# A nanobody against a rhodanese-like protein, swap by swap

The starting design is a nanobody that sets all three CDRs and some framework against a rhodanese-like domain-containing protein from a Chitinophagales bacterium.

Target sequence: MNTMIPSITLHELKNLLEKDHEKVLLIDVRSKEEFETQHIPGAVNIPASELKELEQNSTERKTIVTICNHGGNRSQNAAQAFRDSGAKNSHYLEGGTAGWFDQETKVSSIH

Starting nanobody: QVQLVESGGGLVQAGGSLRLSCAASGNSSTLAVMGWYRQTPGSQRELVATIVILRGKGAGNTNYVDSVKGRFTISGDNAKNTVYLQMSSLKPEDTAVYYCNLDAILSTTPKPSNYWGQGTQVTVSS

Backbone model:
């Protein structure tokens, strides 16, 4: 069985947030300590270890976007865990927290 | 259907403390984010604090807006589906209507939805 874990780019995420931020949930799956140091505004923190035993046959209301430092294994595995629970509209963020703040810094300096 | 009942608002002197409560009834979500928002007339509702609620887990991770860090503490009693906002070192600029929110993200049944309380007034006098 070949499985590709769906991703979302930073550009796609910003577009979704501009259209309807109420339809997107940003889930930072890093440790509490990493989250408290710096995180994407609006994200909630659920460390990846807490996602191993999600209830099956669930339905989600929002596009779930999982976030780690650079879009690596923690966020990919978390997106898969949500999808396995039944939340079919779950994606990991390419570039992660680092990518977001690199682009945020560029946007902020324009002002 | 989920119902949110807020309590604990009122009038308090600057430097004082209040504890807000939000009891959620009818919530059966697998994953929810609960929190407190506040609003002054003429402004948009702003986030104050959130707490993650995973069914079957203890108190989840919290987040705060910078202006309340160190002064406000959100906590939860998952067995009662209740969250609290302990507000300390209150300032006149904390004066607002405080709203409880339950964002039911993931649920088996009923279908997940977003719920708001009616709000409770907090007034901090100088």
């Amino acid at each position: 069985m070949n499985t590709m874990i769906p991703s979302i780019t930073l550009h796609e995420l910003k577009n979704l947030l501009e259209k309807d931020h109420e339809k997107v949930l940003l889930i930072d799956v890093r440790s509490k300590e990493e989250f408290e140091t710096q995180h994407i505004p609006g994200a909630v923190n659920i460390p990846a270890s807490e996602l191993k035993e999600l209830e099956q046959n669930s339905t989600e209301r929002k596009t779930i976007v999982t976030i780690c430092n650079h879009g690596g294994n923690r966020s990919q595995n978390a997106a898969q865990a949500f999808r396995d629970s039944g939340a079919k509209n779950s994606h990991y963020l390419e570039g992660g927290t680092a990518g977001w703040f690199d682009q945020e810094t560029k946007v902020s300096s324009i002002h | 259907q989920v119902q949110l009942v807020e309590s604990g608002g009122g009038l308090v002197q600057a430097g004082g403390s209040l504890r807000l409560s939000c009891a959620a009834s009818g919530n059966s979500s697998t994953l929810a984010v609960m929190g407190w928002y506040r609003q002054t007339p003429g402004s948009q509702r702003e986030l104050v604090a959130t707490i993650v609620i995973l069914r079957g887990k203890g108190a989840g991770n919290t987040n705060y807006v910078d202006s309340v860090k160190g002064r406000f503490t959100i906590s939860g009693d998952n067995a009662k589906n209740t969250v609290y906002l302990q507000m300390s070192s209150l300032k006149p600029e904390d004066t607002a209507v405080y709203y409880c929110n339950l964002d039911a993200i993931l649920s088996t049944t009923p279908k997940p939805s977003n719920y708001w309380g009616q709000g409770t007034q907090v007034t901090v006098s100088s």

Every structure and binding outcome here is a computational prediction, not a measurement. Residues are numbered sequentially along each chain, without an antibody scheme.

The binder's Leu31, Val33, Val52, Ile105 and Leu106 cover a hydrophobic surface formed by target Leu25, Val44, Ile46, Ile64 and Phe82. Salt bridges link binder Arg55 to target Glu55, and binder Asp103 to target Arg61 and Lys62. The CDR3 backbone hydrogen-bonds to a target loop at Thr59 and Arg61, while the framework leans on target Lys32, Phe35 and Asn45.

Each step applies swaps chosen by a script to the best design so far, the reference, and is judged against it.

## Step 1: p.Leu106Trp and p.Ser107Thr

With p.Leu106Trp and p.Ser107Thr in CDR3, the design is expected to be a much weaker binder, and the reference stands. Leu106 lies against target Ser58, Glu60 and Phe82, and Ser107 pairs backbones with target Thr59. The variant cannot be placed reliably. Tryptophan may be too bulky here, though threonine could share the blame.

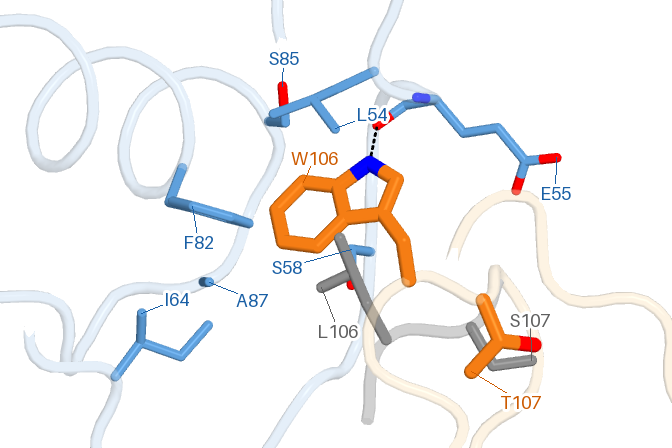
The p.Leu106Trp and p.Ser107Thr swaps, old side chains gray and new ones orange, with target Leu54, Ser58 and Phe82 in blue. Only one of the repeated predictions is pictured each time, with dashes for its possible hydrogen bonds; the text follows the consensus of the predictions, so the two can differ.

## Step 2: p.Leu54Ile and p.Asn114Ser

The pair p.Leu54Ile and p.Asn114Ser comes out ahead in the prediction and enters the reference. In CDR2, isoleucine rests on target Glu50 as leucine does. In CDR3, serine only grazes target Arg61, which asparagine lies against. Binder Thr30 also loses its hydrogen bond to target Glu55, so the contacts do not explain the gain.

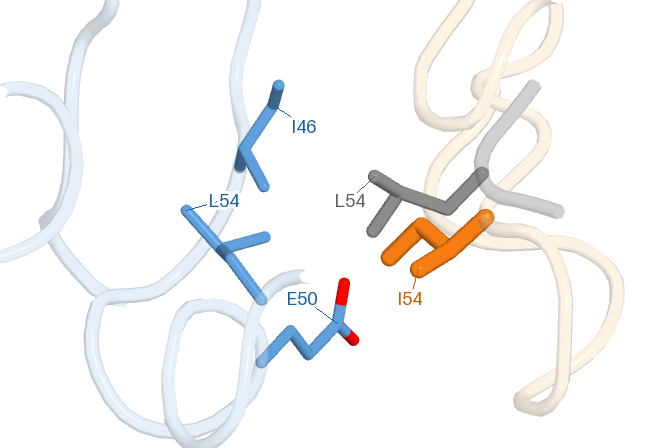
The binder's p.Leu54Ile swap, with target Ile46, Glu50 and Leu54.

## Step 3: p.Leu31Trp, p.Gly58Phe and p.Ser107Ala

Combining p.Leu31Trp, p.Gly58Phe and p.Ser107Ala is computed to be favorable, and all three carry forward. In CDR1, Leu31 touches target Ile46 and Phe82; the broader tryptophan spans target Ile46, Leu51 and Leu54, an aliphatic patch suited to a large ring. Binder Phe58 finds no lasting partner, and Ala107 keeps the backbone pairing with target Thr59. Binder Arg55 also moves its salt bridge from target Glu55 to Glu50. This step alone cannot apportion the credit.

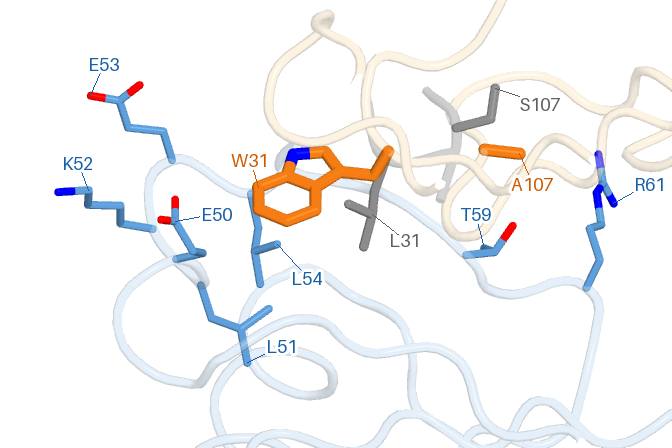
The p.Leu31Trp and p.Ser107Ala swaps, with target Leu51, Leu54 and Thr59.

## Step 4: p.Leu106Thr

The p.Leu106Thr swap comes out level in the prediction, so leucine stays. Leu106 contacts target Leu54, Ser58 and Phe82; threonine keeps Ser58 and hydrogen-bonds to target Glu55. New polar contacts, here and elsewhere, may offset the lost hydrophobic packing.

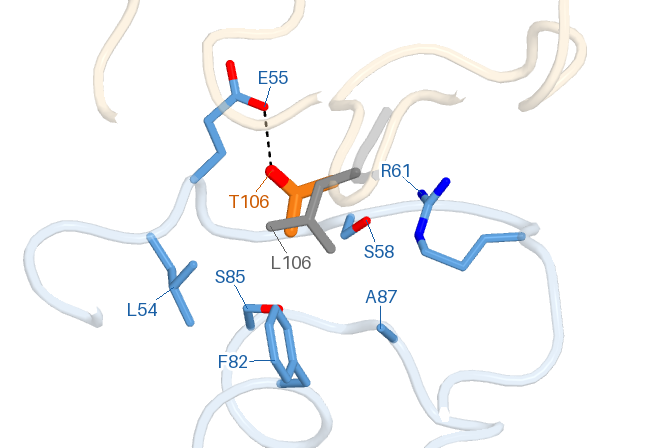
The p.Leu106Thr swap among target Leu54, Glu55, Ser58 and Phe82.

## Step 5: p.Val52Tyr, p.Ile54Arg and p.Asp103Gln

Together, p.Val52Tyr, p.Ile54Arg and p.Asp103Gln are computed to be strongly unfavorable and are dropped. In the reference, binder Val52 and Ile54 sit on target Ile46, and Asp103 pairs with target Lys62. No dependable pose emerges for the variant. Crowding the hydrophobic surface and neutralizing the acid are both plausible causes.

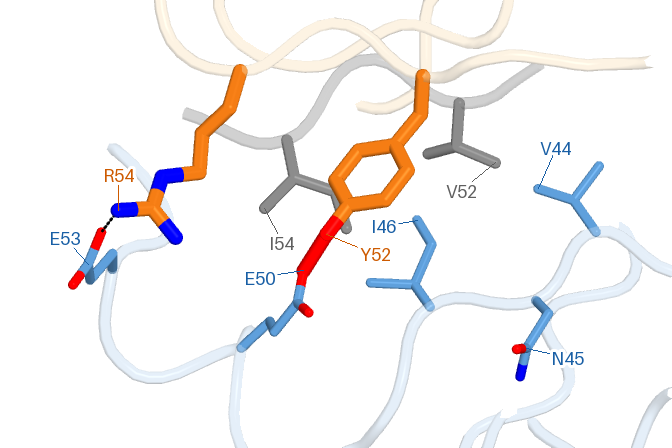
The p.Val52Tyr and p.Ile54Arg swaps, with target Val44, Ile46 and Glu50.

## Step 6: p.Pro110Phe

With p.Pro110Phe, the design comes out behind in the prediction, and proline remains. Pro110 has no persistent target contact, and phenylalanine merely brushes target Arg61. The contacts say little; perhaps proline helps hold CDR3 in shape.

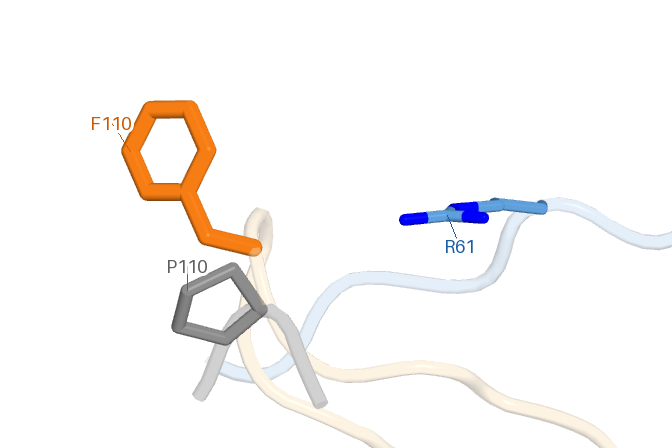
The p.Pro110Phe swap, with target Arg61.

## Step 7: p.Val33Met, p.Ile105Val and p.Ser113Asp

The variant carrying p.Val33Met, p.Ile105Val and p.Ser113Asp is expected to be a far weaker binder and is set aside. Methionine keeps valine's contact with target Val44 and adds Leu25. Shortening Ile105 preserves its contact with target Leu25 but gives up Phe82, and Asp113 loses serine's faint touch on target Arg61. CDR2 also sheds packing against target Glu50 and Lys52, suggesting that the reshaped hydrophobic core seats the binder differently.

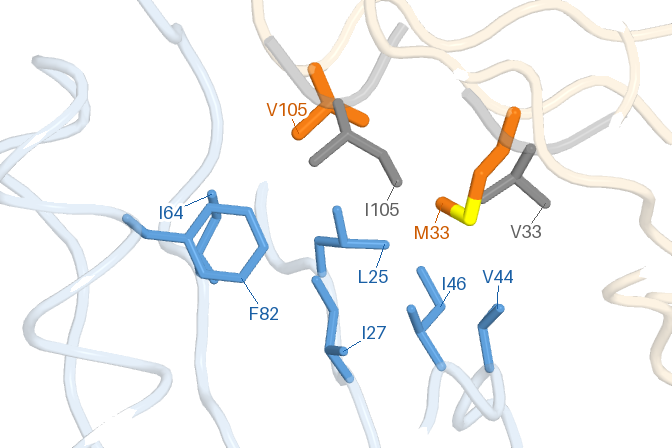
The p.Ile105Val and p.Val33Met swaps, with target Leu25, Val44 and Phe82.

## Step 8: p.Thr30Ile

In CDR1, p.Thr30Ile is computed to be about neutral and is not kept. Threonine hydrogen-bonds to target Glu55, whereas isoleucine simply lies against it. That hydrogen bonding appears replaceable, perhaps because water competes for the glutamate.

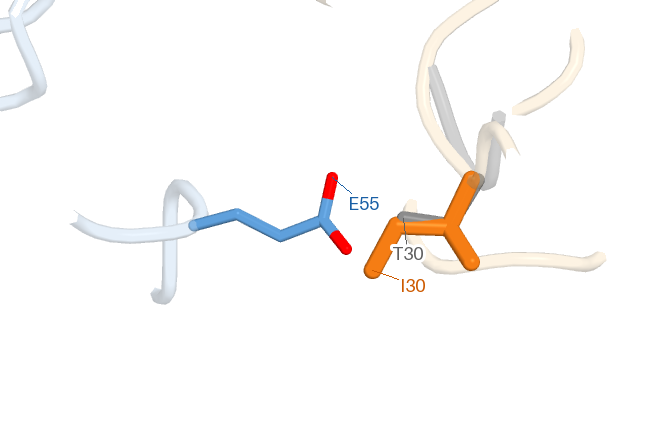
The p.Thr30Ile swap beside target Glu55.

## Step 9: p.Thr30Arg, p.Ile105Asn and p.Thr108Val

The set p.Thr30Arg, p.Ile105Asn and p.Thr108Val comes out far behind in the prediction, leaving the reference unchanged. There, Thr30 bonds to target Glu55, Ile105 sits on target Leu25 and Phe82, and Thr108 skims the target loop from Glu55 to Ser58. The variant's placement is too uncertain to read. A polar asparagine facing hydrophobic residues is a likely liability, but it is not tested alone.

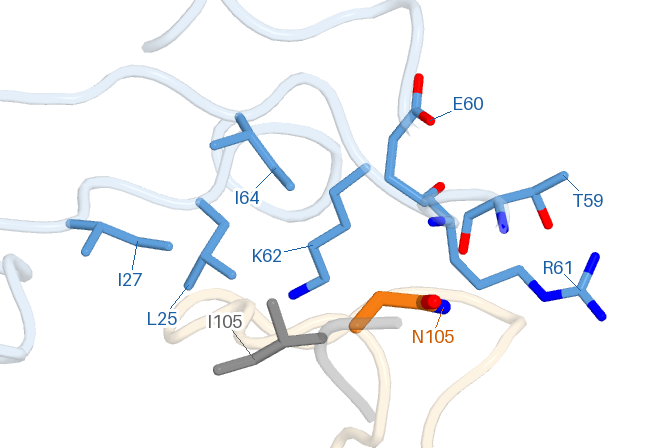
The p.Ile105Asn swap laid onto the reference pose, with target Leu25, Ile27 and Ile64.

## Step 10: p.Trp31Leu

The reversal p.Trp31Leu is expected to give a weaker binder, so tryptophan stays. Leucine still reaches target Ile46 and Leu54 but trades Leu51 for Phe82. Hydrogen bonds from binder Thr30 to target Glu55 and from binder Arg55 to the target Glu50 backbone also disappear. This isolates one swap from step 3 and supports a contribution from the tryptophan, probably through both its own packing and the positioning of its neighbors.

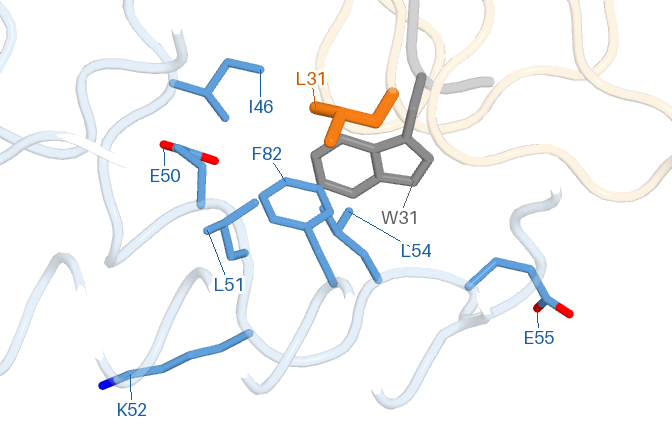
The p.Trp31Leu swap among target Ile46, Leu51, Leu54 and Phe82.

## Step 11: p.Lys111Asp

Reversing a CDR3 charge with p.Lys111Asp leaves the prediction essentially unchanged, and the reference holds. Lysine scarcely reaches target Arg61, and aspartate has no stable partner. An acid could complement that arginine, but this position seems too peripheral.

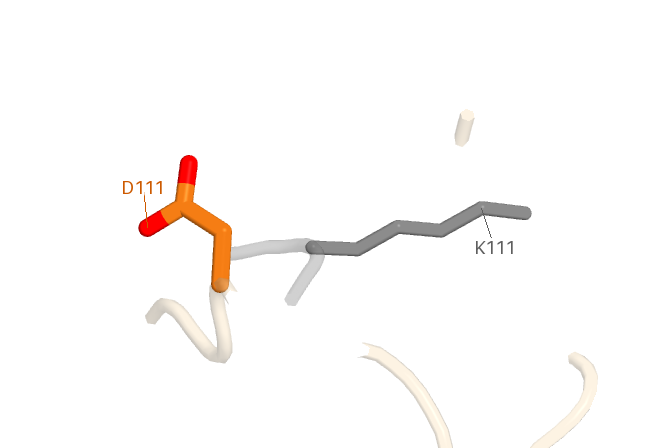
The p.Lys111Asp swap, with the old binder laid onto the new pose and no target residue near enough to draw.

## Step 12: p.Ile54Val and p.Thr108Met

Pairing p.Ile54Val with p.Thr108Met is computed to be unfavorable, and neither is retained. Binder Ile54 covers target Ile46 and Glu50, while valine, a carbon shorter, manages only a glancing contact with Glu50. Met108 settles on target Asn57, which threonine just skims. Lost hydrophobic packing may outweigh that addition, although the two effects are not separated.

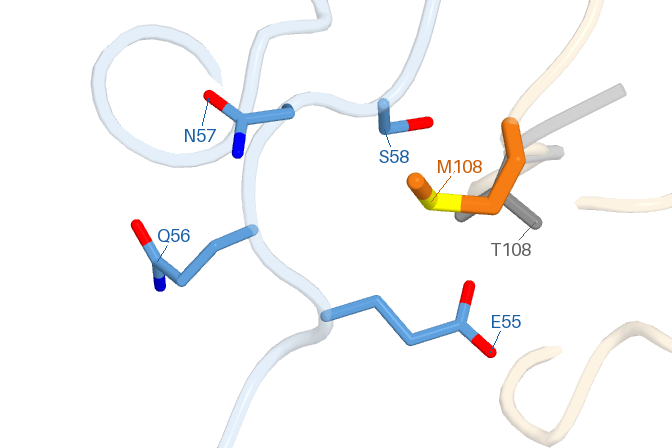
The p.Thr108Met swap along target Glu55, Gln56, Asn57 and Ser58.

## Step 13: p.Ala104Pro

With p.Ala104Pro, the design is expected to be a stronger binder and becomes the reference. Alanine makes no consistent contact, and proline only grazes target Arg61. Elsewhere in CDR3, Thr108 now rests on target Glu55 and Ser114 on target Arg61, while Ile105 leaves target Phe82. Since proline restricts the backbone, the benefit plausibly comes from loop shape.

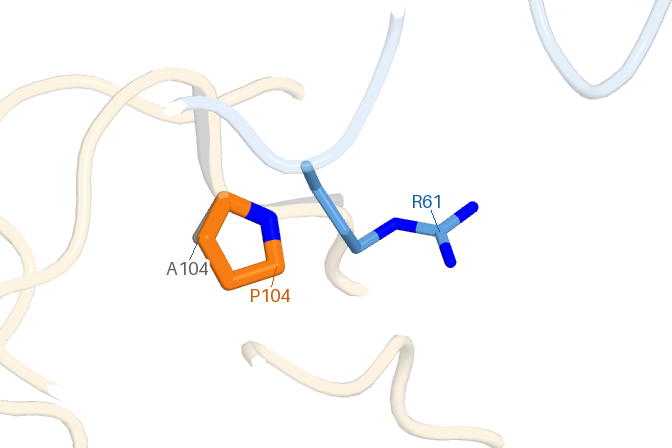
The p.Ala104Pro swap, with target Arg61.

## Step 14: p.Asp103Pro and p.Ile105Leu

Adding p.Asp103Pro and p.Ile105Leu puts the design far behind in the prediction, and both are discarded. In the reference, Asp103 forms salt bridges with target Arg61 and Lys62, and Ile105 touches target Leu25. The variant has no trustworthy pose. Proline removes the charge and may distort the loop beside Pro104, while leucine's different branching could also fit poorly.

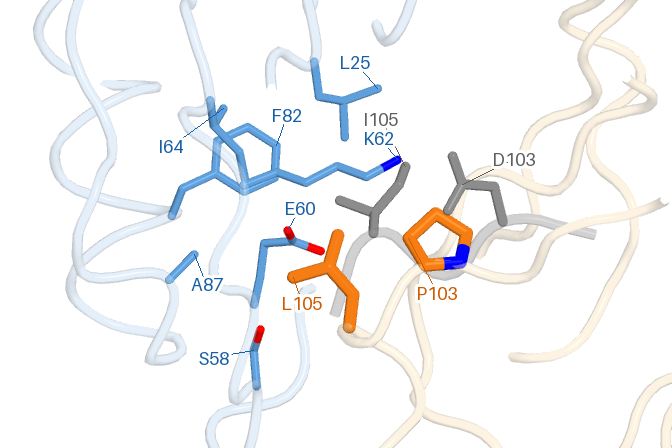
The p.Ile105Leu and p.Asp103Pro swaps, with target Leu25, Lys62 and Phe82.

## Step 15: p.Arg55Lys and p.Thr109Tyr

The swaps p.Arg55Lys and p.Thr109Tyr are computed to be unfavorable, so the reference stands. Binder Arg55 engages both the carboxylate and backbone of target Glu50 and lies along Lys52 and Glu53. Lysine contacts only Glu53, forming a salt bridge there. Tyr109 loses threonine's light touch on target Thr59. Charge alone may be insufficient at binder position 55, where arginine's broad guanidinium offers more ways to hydrogen-bond, but tyrosine's part is unresolved.

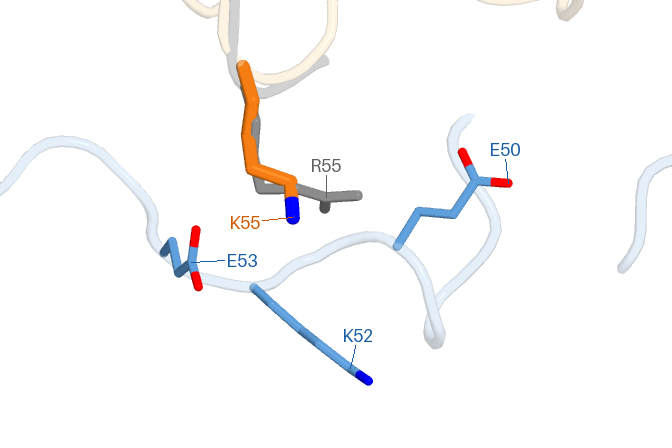
The p.Arg55Lys swap, with target Glu50, Lys52 and Glu53.

## Step 16: p.Trp31Tyr, p.Asp103Glu and p.Ser114Tyr

With p.Trp31Tyr, p.Asp103Glu and p.Ser114Tyr, the design comes out behind in the prediction and is not adopted. Tyr31 retains tryptophan's hydrophobic partners and adds hydrogen bonds to the target backbone at Glu50 and Lys52. Tyr114 keeps serine's contact with target Arg61 and bonds to target Glu22 and Lys62. Glu103 holds the salt bridge to Lys62 but loses Arg61. That loss, or the cost of desolvating the hydroxyls, may outweigh the added bonds.

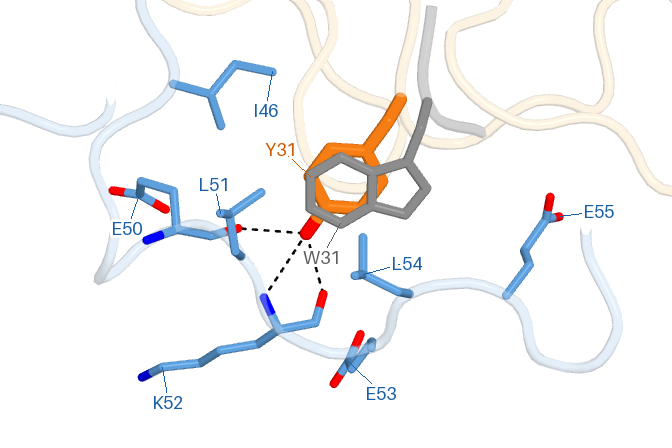
The p.Trp31Tyr swap among target Ile46, Glu50, Leu51, Lys52 and Leu54.

## Step 17: p.Trp31Leu, p.Ile54Leu and p.Ala107Ser

Restoring starting residues through p.Trp31Leu, p.Ile54Leu and p.Ala107Ser is expected to make a weaker binder, and the reference is kept. Leu31 touches target Phe82 instead of Ile46, Leu51 and Leu54. Binder Leu54 keeps target Glu50 but loses Ile46, and Ser107 preserves the backbone pairing with target Thr59. Binder Arg55 also loses its salt bridge to Glu50. As in step 10, removing tryptophan may unsettle CDR2.

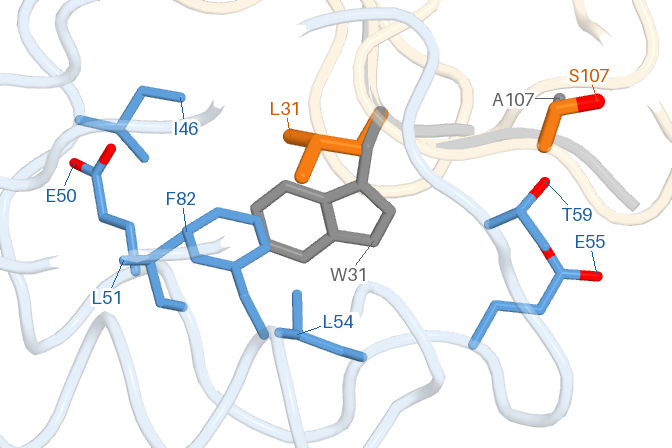
The p.Trp31Leu and p.Ala107Ser swaps, with target Ile46, Leu51, Thr59 and Phe82.

## Step 18: p.Thr108Ser

The p.Thr108Ser swap is computed to make little difference, so threonine stays. Thr108 rests on target Glu55, whereas serine just brushes target Asn57. Binder Ile105 regains target Phe82, which may compensate.

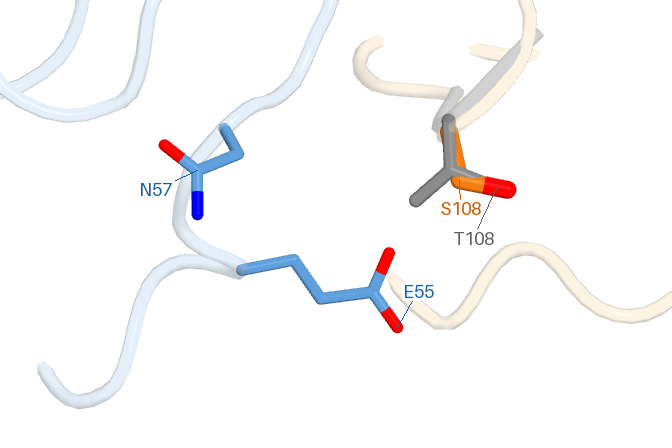
The p.Thr108Ser swap, with target Glu55 and Asn57.

## What this target wants from a binder

The best design is the reference from step 13, which comes out far ahead of the start in the prediction. It carries p.Leu31Trp, p.Leu54Ile, p.Gly58Phe, p.Ala104Pro, p.Ser107Ala and p.Asn114Ser.

Final nanobody: QVQLVESGGGLVQAGGSLRLSCAASGNSSTWAVMGWYRQTPGSQRELVATIVIIRGKFAGNTNYVDSVKGRFTISGDNAKNTVYLQMSSLKPEDTAVYYCNLDPILATTPKPSSYWGQGTQVTVSS

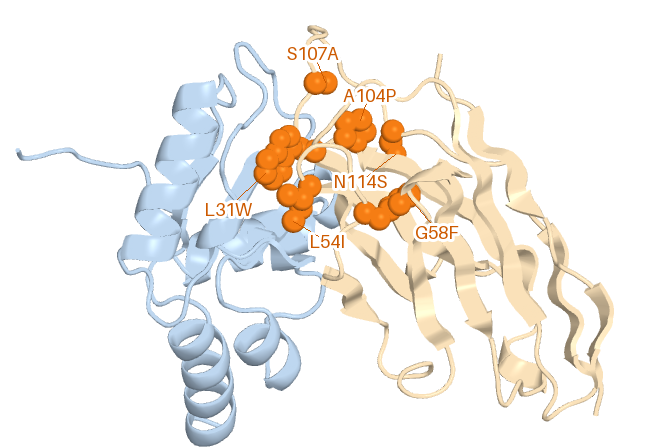
The whole final complex, target pale blue and binder pale orange, with side chains that differ from the start as orange spheres.

The predictions favor a hydrophobic center bordered by matched charges. Single swaps support tryptophan at binder position 31, spread over target Ile46, Leu51 and Leu54, and prolines at 104 and 110, which probably shape CDR3.

Combined swaps suggest, less firmly, keeping branched aliphatic residues at binder Val33, Val52, Ile54 and Ile105 over target Leu25, Val44 and Ile46. They also favor binder Arg55 facing target Glu50, and Asp103 facing target Arg61 and Lys62. A small residue at binder position 107 accommodates the backbone pairing with target Thr59, and the unvaried framework residues Gly60, Asn61 and Asn63 add hydrogen bonds. The binder tolerates isoleucine at 30, threonine at 106, serine at 108 and aspartate at 111 without computed gain.

The combinations to avoid, going by the largest predicted losses, are those that remove the acid at binder position 103, replace Ile105, or put large aromatic rings at 52 or 106.